The target is a CASTOR ACT domain-containing protein from Bacilli. The binding site spans one of its helices and the neighbouring strands and loops.

Target sequence: MKLQIDKTNYTIAKFPPNFPMPASLQGESQFTSITYTPEECSIVAPTNIINAAQAEAAEPDWFLLKIEGILDFSLTGILNKITTPLAEKEISIFAISTYNTDYILMKQSDLALATETLVTAGYEIS

Starting design, an 80-residue minibinder: SPLPPAEIVRRLKKLLVLIADVLAEQKNPKVQEKMFKGYMAVLKRAYRVQKKISPKEAEKLYKEYGKLGEEAYEKAKRNN

Structure prediction before any mutation:
Amino acid sequence: MKLQIDKTNYTIAKFPPNFPMPASLQGESQFTSITYTPEECSIVAPTNIINAAQAEAAEPDWFLLKIEGILDFSLTGILNKITTPLAEKEISIFAISTYNTDYILMKQSDLALATETLVTAGYEIS
Amino acid sequence: SPLPPAEIVRRLKKLLVLIADVLAEQKNPKVQEKMFKGYMAVLKRAYRVQKKISPKEAEKLYKEYGKLGEEAYEKAKRNN
């Protein structure tokens, strides 16, 4: 199983639940995620395009791990198999699942430990 | 099946370059120190694996990638 690191500096930010869809994220070629719940609008995007000044809270300095390929919905435990060794090293994660695959954000300060941990577990990282 | 030692070293070298690139852009001294310690741990792992193949090449690797990590850390400190 191949994992892809995106070293872009990502921010995870919390906005009010009625926060309007930012035009700056439309058509963005890099990873973005917007989730609306009754309690919040949660945005993950490159730090340089996110308006953290409008956020209720923001955490910068994440990197993104992508599970390469398109995962079949019948597959089980893939995310768990990847995140378990990270948790054993006390590495904080922020996971996002899409139709095609899973993405995992981790703090940039954990980059060396996270990548070494996953290589030791037998994952190929590109 | 287990990866050949030479392939392990190649992958660890790619990781060292990636970590150095990210380290060089850090602005927080505590993050800089943590990342440099992590960098050195990966470097020591690469050294140990390479030493099983060629002790001479392991010394070259340690010198080259040691310099890379130190330069990245020094660049990061200029952001303080």

The binder engages the site through two helices and their connecting loop. All structures and binding outcomes here are computed predictions, not measurements. Each trial makes one or more replacements in the working design, the best binder up to that point.

## Trial 1: R45M

As a result of R45M, predicted affinity is essentially neither gained nor lost. In binder helix 2, methionine gives up arginine's salt bridge to target E116 and hydrogen bond to T120, and rests against target E116 and V119. Added nonpolar contact may offset the loss. The starting design is kept.

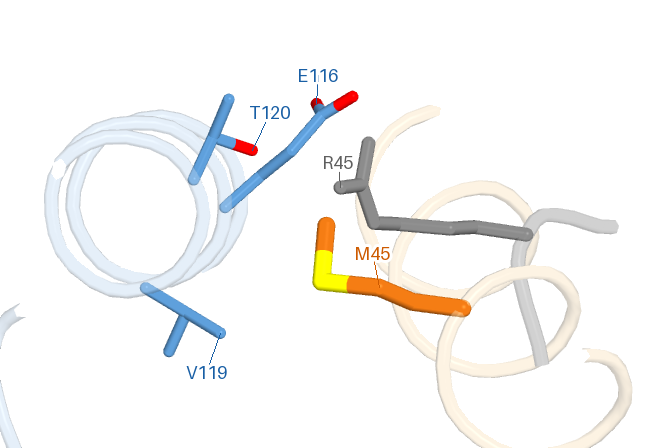
R45M beside target E116, V119 and T120, with the old side chain gray, the new one orange and target residues blue. In every panel, a dashed line is a polar contact in that particular model; some don't hold up in repeat predictions, and the text doesn't count them.

## Trial 2: M35H

The modelled interaction of the M35H variant loses much strength against the working design. Binder M35, in helix 2, lies against target Q108 and S109. The variant cannot be placed reliably, so a poor fit of the polar ring is only an inference.

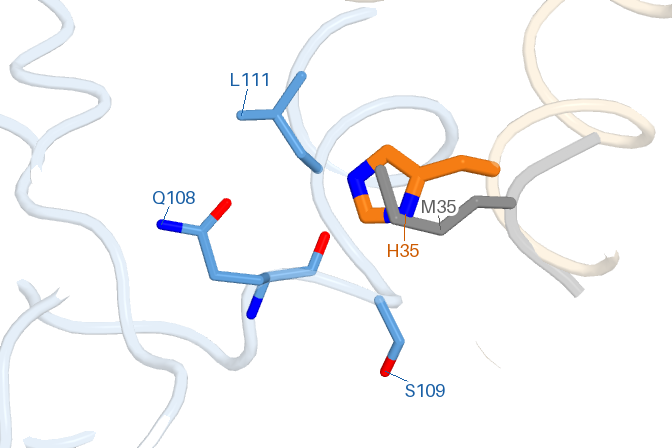
M35H with target Q108, S109 and L111.

## Trial 3: G38F

Here G38F is examined, and it greatly diminishes predicted binding. Binder G38, in helix 2, only grazes target A112. No dependable binding geometry emerges for the variant, plausibly because a phenyl ring has no room between the helices.

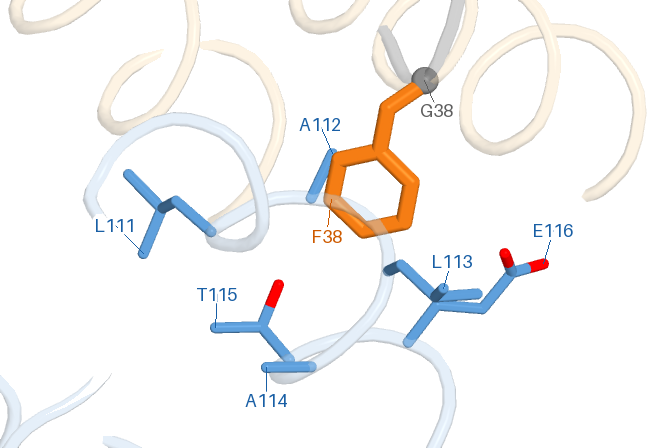
G38F laid onto the earlier design's pose, beside target L111 through E116.

## Trial 4: Q26H+K34T

The binder carrying Q26H+K34T roughly matches the working design in predicted binding. In the binder loop, histidine retains the hydrogen bond to target Q108 and also touches D61. In helix 2, threonine loses lysine's salt bridge to target D110 and most contact with S109. The effects may be small or may cancel, and neither replacement is kept.

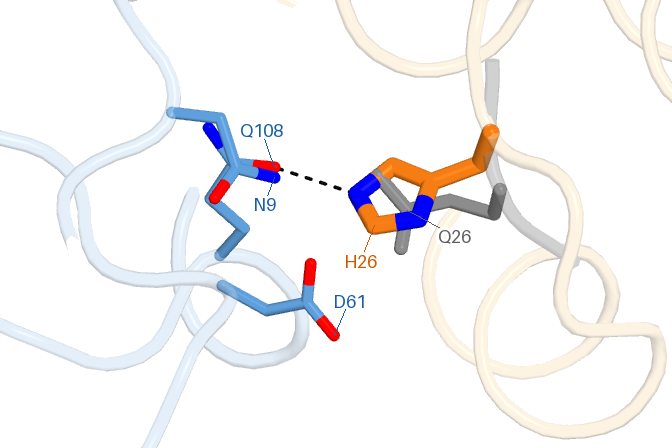
Q26H with target N9, D61 and Q108.

## Trial 5: L15R

For this binder, L15R hinders predicted binding. The helix 1 leucine sits against target T115. Arginine touches target T115 and V119, hydrogen-bonds to the T115 backbone and forms a salt bridge with E116, while binder V42 loses contact with E116. The cost of partly burying a charge may outweigh the new bonds.

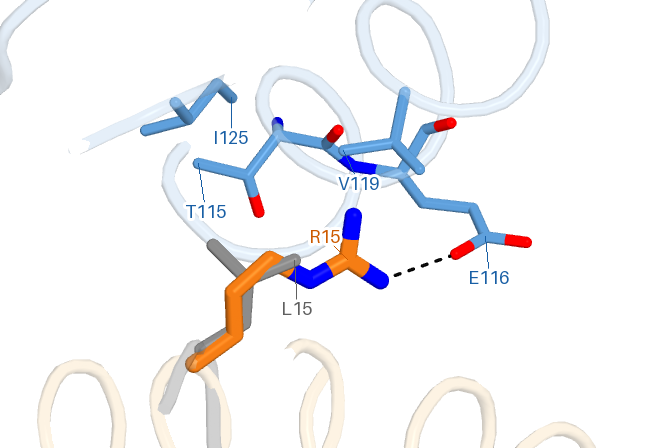
L15R with target T115, E116, V119 and I125.

## Trial 6: Q26N

Q26N is expected to improve binding greatly. Glutamine in the binder loop hydrogen-bonds to target Q108, whereas asparagine bonds to both D61 and Q108. Shorter by one methylene, it appears to hold its amide where both partners can reach it. Nearby, binder V31 gains contact with target Q108. This variant becomes the working design.

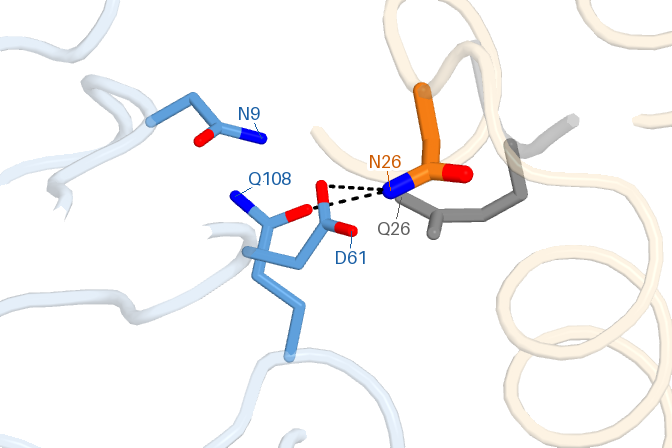
Q26N with target N9, D61 and Q108.

## Trial 7: L15K

As a result of L15K, much predicted affinity is lost. Binder L15 now nestles among target T115, E116, V119 and I125, of which lysine retains only T115. Binder V42 again parts from target E116. As with arginine, a long, charged side chain seems ill suited to this largely nonpolar patch.

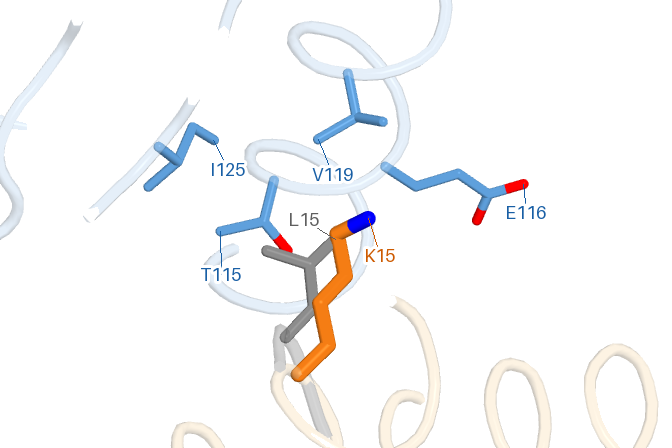
L15K with target T115, E116, V119 and I125.

## Trial 8: L18I+R45H

The modelled interaction of the L18I+R45H variant gains strength over the working design. In helix 1, isoleucine stays against target I5 and exchanges L111 for K7. In helix 2, histidine hydrogen-bonds to target E116, replacing arginine's salt bridge there and its bond to T120. Binder R11 also gains a hydrogen bond to the target Y123 backbone. Neither replacement can be credited alone, and both are carried forward.

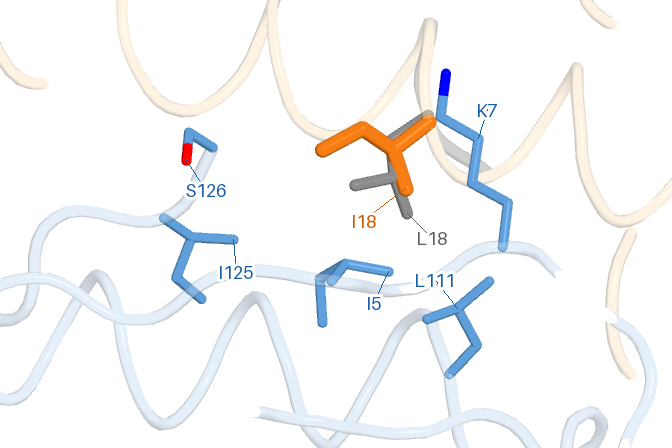
L18I with target I5, K7 and L111.

## Trial 9: N26Q

Here the reversion N26Q is examined, and it diminishes predicted binding. The loop residue keeps its hydrogen bond to target Q108 but loses the one to D61. A salt bridge regained between binder K34 and target D110 apparently does not compensate, and N26 stays.

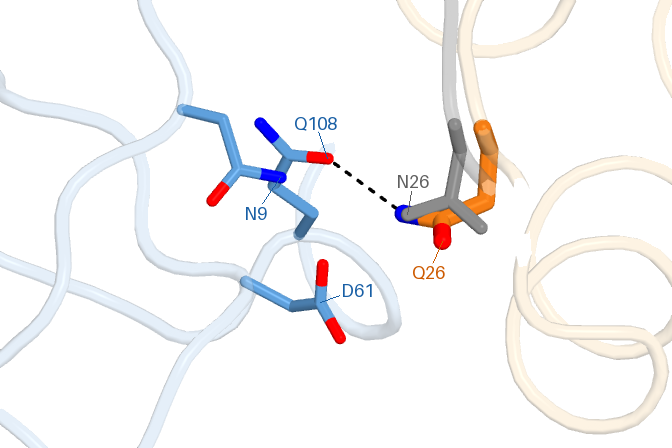
N26Q with target N9, D61 and Q108.

## Trial 10: V22I+N26S

The binder carrying V22I+N26S is computed to bind about as well as the working design. In helix 1, isoleucine meets target K7, Q108 and L111 just as valine does. Serine makes no lasting contact, but binder N28 now hydrogen-bonds to target D61, which may make up for the missing N26. The pair is not adopted.

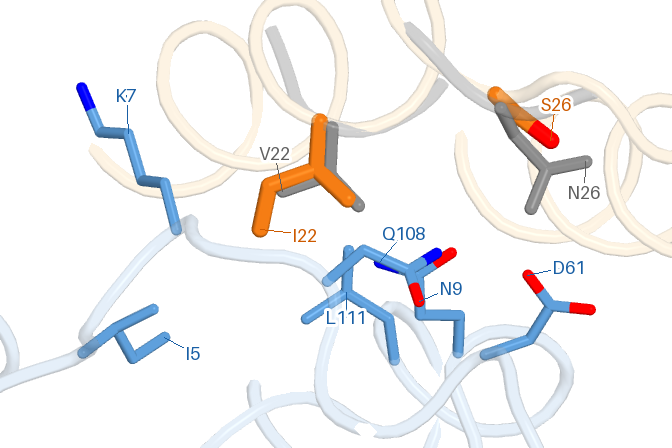
V22I+N26S with target K7, D61, Q108 and L111.

## Trial 11: R10N+K34Q

For this binder, R10N+K34Q is predicted to be about neutral. Binder R10, in helix 1, only brushes target E124, and asparagine finds no stable partner. Glutamine preserves lysine's contact with target S109, suggesting that this contact needs no charge. The working design stands.

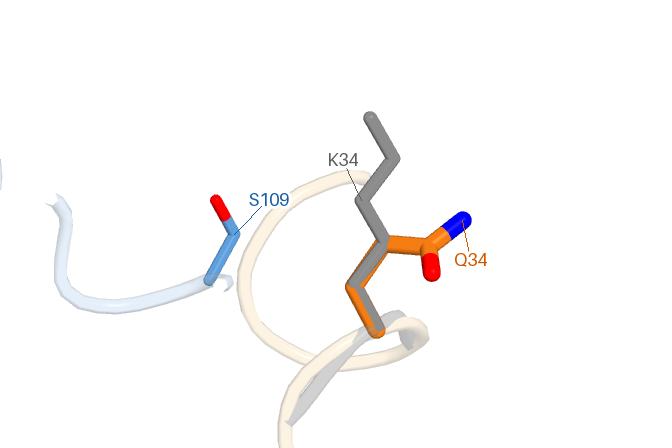
K34Q with target S109.

## Trial 12: K14W+I19S

K14W+I19S is expected to weaken binding. In helix 1, tryptophan lies against target I125 and S126, which lysine scarcely reaches, while serine largely gives up isoleucine's hold on target L111 and A112. Binder R11 and I18 also lose contacts. Lost nonpolar packing at binder position 19 is a plausible cause, although the bulky tryptophan may contribute.

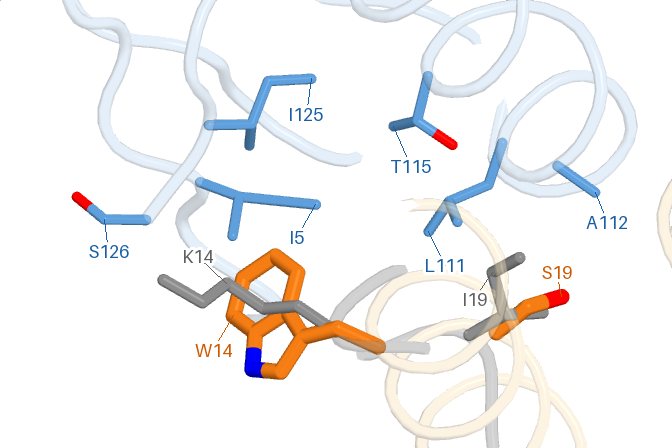
K14W+I19S with target L111, A112, I125 and S126.

## Trial 13: V22I

With V22I alone, predicted affinity is neither appreciably gained nor lost. Both side chains touch target K7, Q108 and L111, so the extra carbon seems tolerated without benefit. Valine is retained.

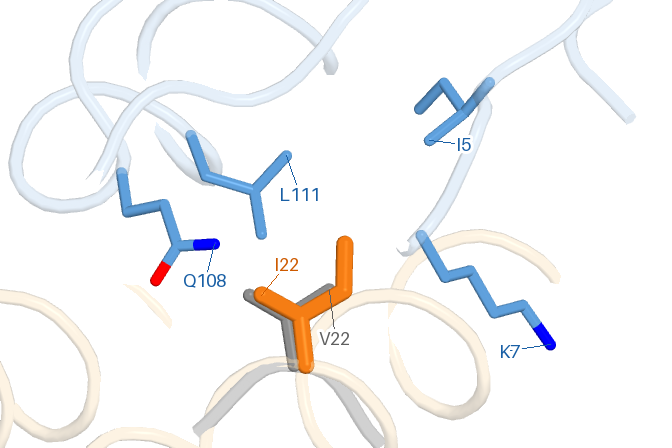
V22I with target K7, Q108 and L111.

## Trial 14: P4S

The modelled interaction of the P4S variant keeps about the strength of the working design. Neither proline nor serine in this N-terminal binder loop persistently touches the target, and the replacement is not kept.

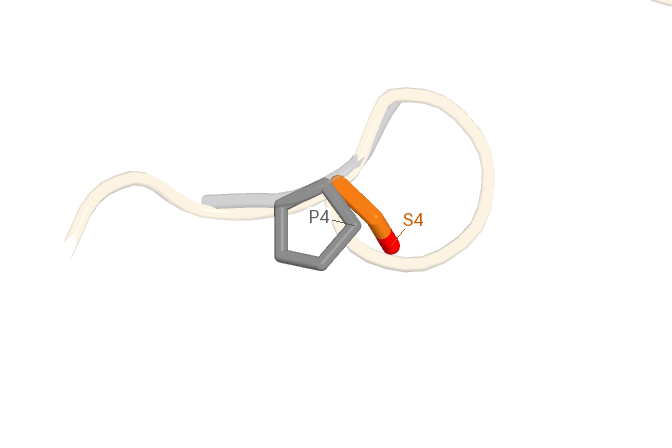
P4S, with no target residue close enough to be drawn.

## Trial 15: R11A+L15T

Here R11A+L15T is examined, and predicted binding is largely unaffected. In helix 1, alanine keeps contact with target V119 but loses E124 and the Y123 backbone bond. Threonine keeps target T115 but loses V119 and I125. Binder L12 gains contact with target V119, yet the contacts do not fully explain the tolerance. The working design is unchanged.

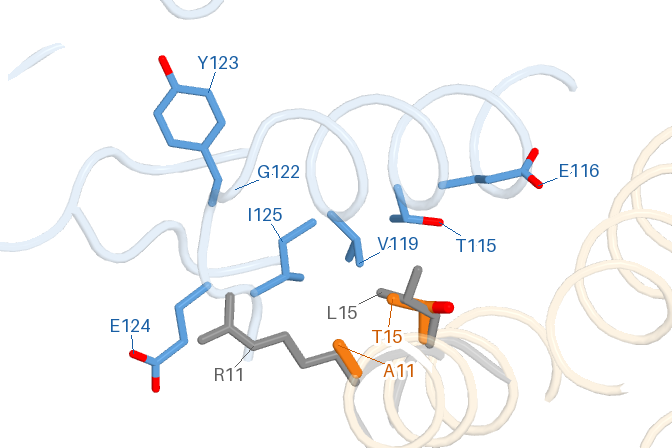
R11A+L15T with target T115, V119, Y123, E124 and I125.

## Trial 16: R11G

The binder carrying R11G underperforms the working design in predicted binding. Glycine loses target Y123 and E124 and hardly reaches V119. Because the alanine-containing variant tolerates losing Y123 and E124, the likelier causes are reduced contact with V119 or glycine's tendency to destabilize helices.

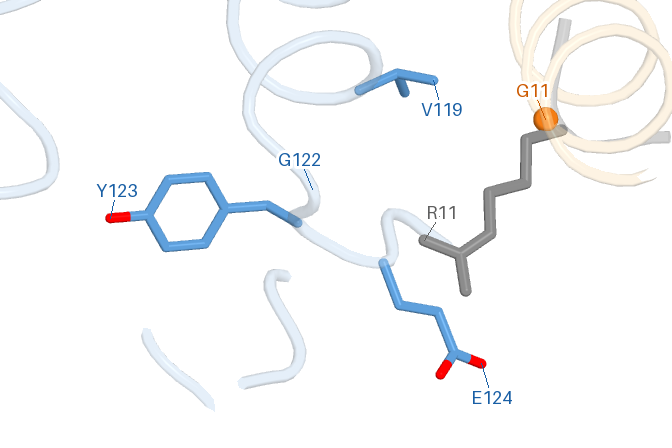
R11G with target V119, Y123 and E124.

## Trial 17: I19M+A41T

For this binder, I19M+A41T hinders predicted binding. Methionine touches target L111 and A112, as isoleucine does. In helix 2, alanine's marginal contact with target E116 fades with threonine. These small differences do not explain the decline, and neither replacement can be singled out.

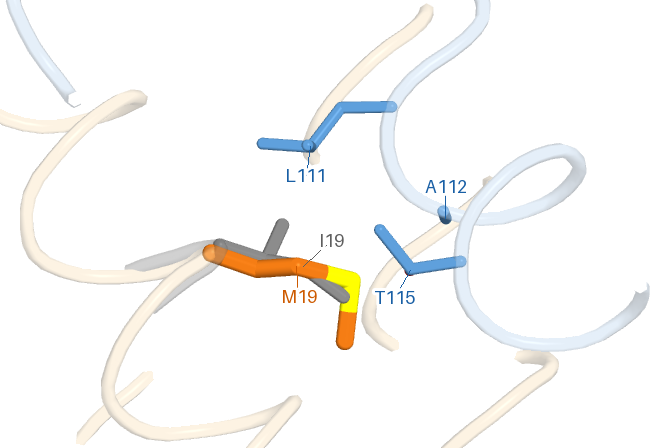
I19M with target L111, A112 and T115.

## Trial 18: R10Y

R10Y is expected to leave binding much as it is. Tyrosine lacks even arginine's glancing contact with target E124, and binder R11 also loses touch with that residue. Binder position 10 appears peripheral, and arginine is retained.

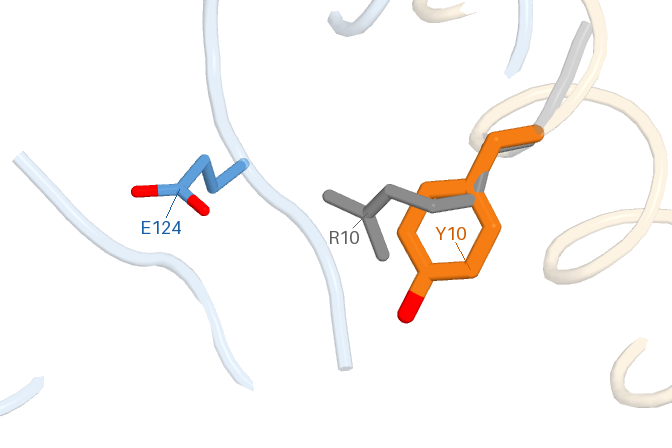
R10Y with target E124.

## Final design and target preferences

The best design overall is Q26N+L18I+R45H. It is predicted to bind far better than the starting design, and its interface is modelled with confidence.

Final sequence: SPLPPAEIVRRLKKLLVIIADVLAENKNPKVQEKMFKGYMAVLKHAYRVQKKISPKEAEKLYKEYGKLGEEAYEKAKRNN

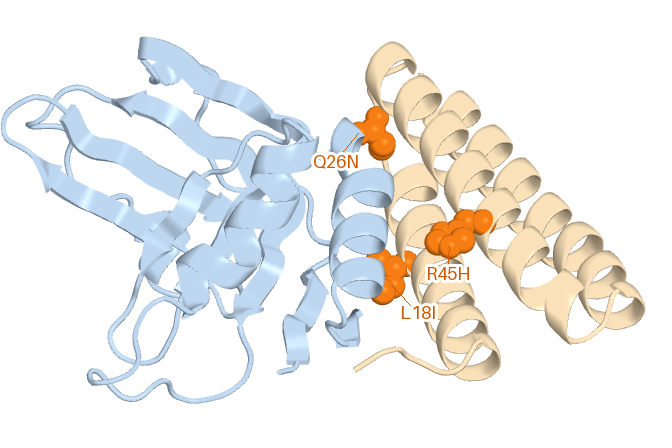
The final complex, with the target pale blue, the binder pale orange and the side chains that differ from the start as orange spheres.

The predictions favor a mostly aliphatic face on binder helix 1. Binder L15 covers target T115, V119 and I125, while binder I18, I19 and V22 cover the surface around target I5, K7, L111 and A112. At the edges, binder D21 pairs with target K7, and binder R11 bonds to the target Y123 backbone, although that bond appears dispensable.

The clearest preference is for a hydrogen bond from the binder loop to target D61, which N26 supplies while also bonding to target Q108. On helix 2, binder V31, M35 and V42 line the target helix. Binder H45, bonded to target E116, is favored in combination with I18. Binder positions 4, 10 and 34 tolerate the replacements tried.

The predictions disfavor, in the binder, a positive charge at position 15, glycine at 11, histidine in place of M35 and a bulky ring in place of G38. They also support keeping I19, with the caution that both replacements there are tested only alongside another change.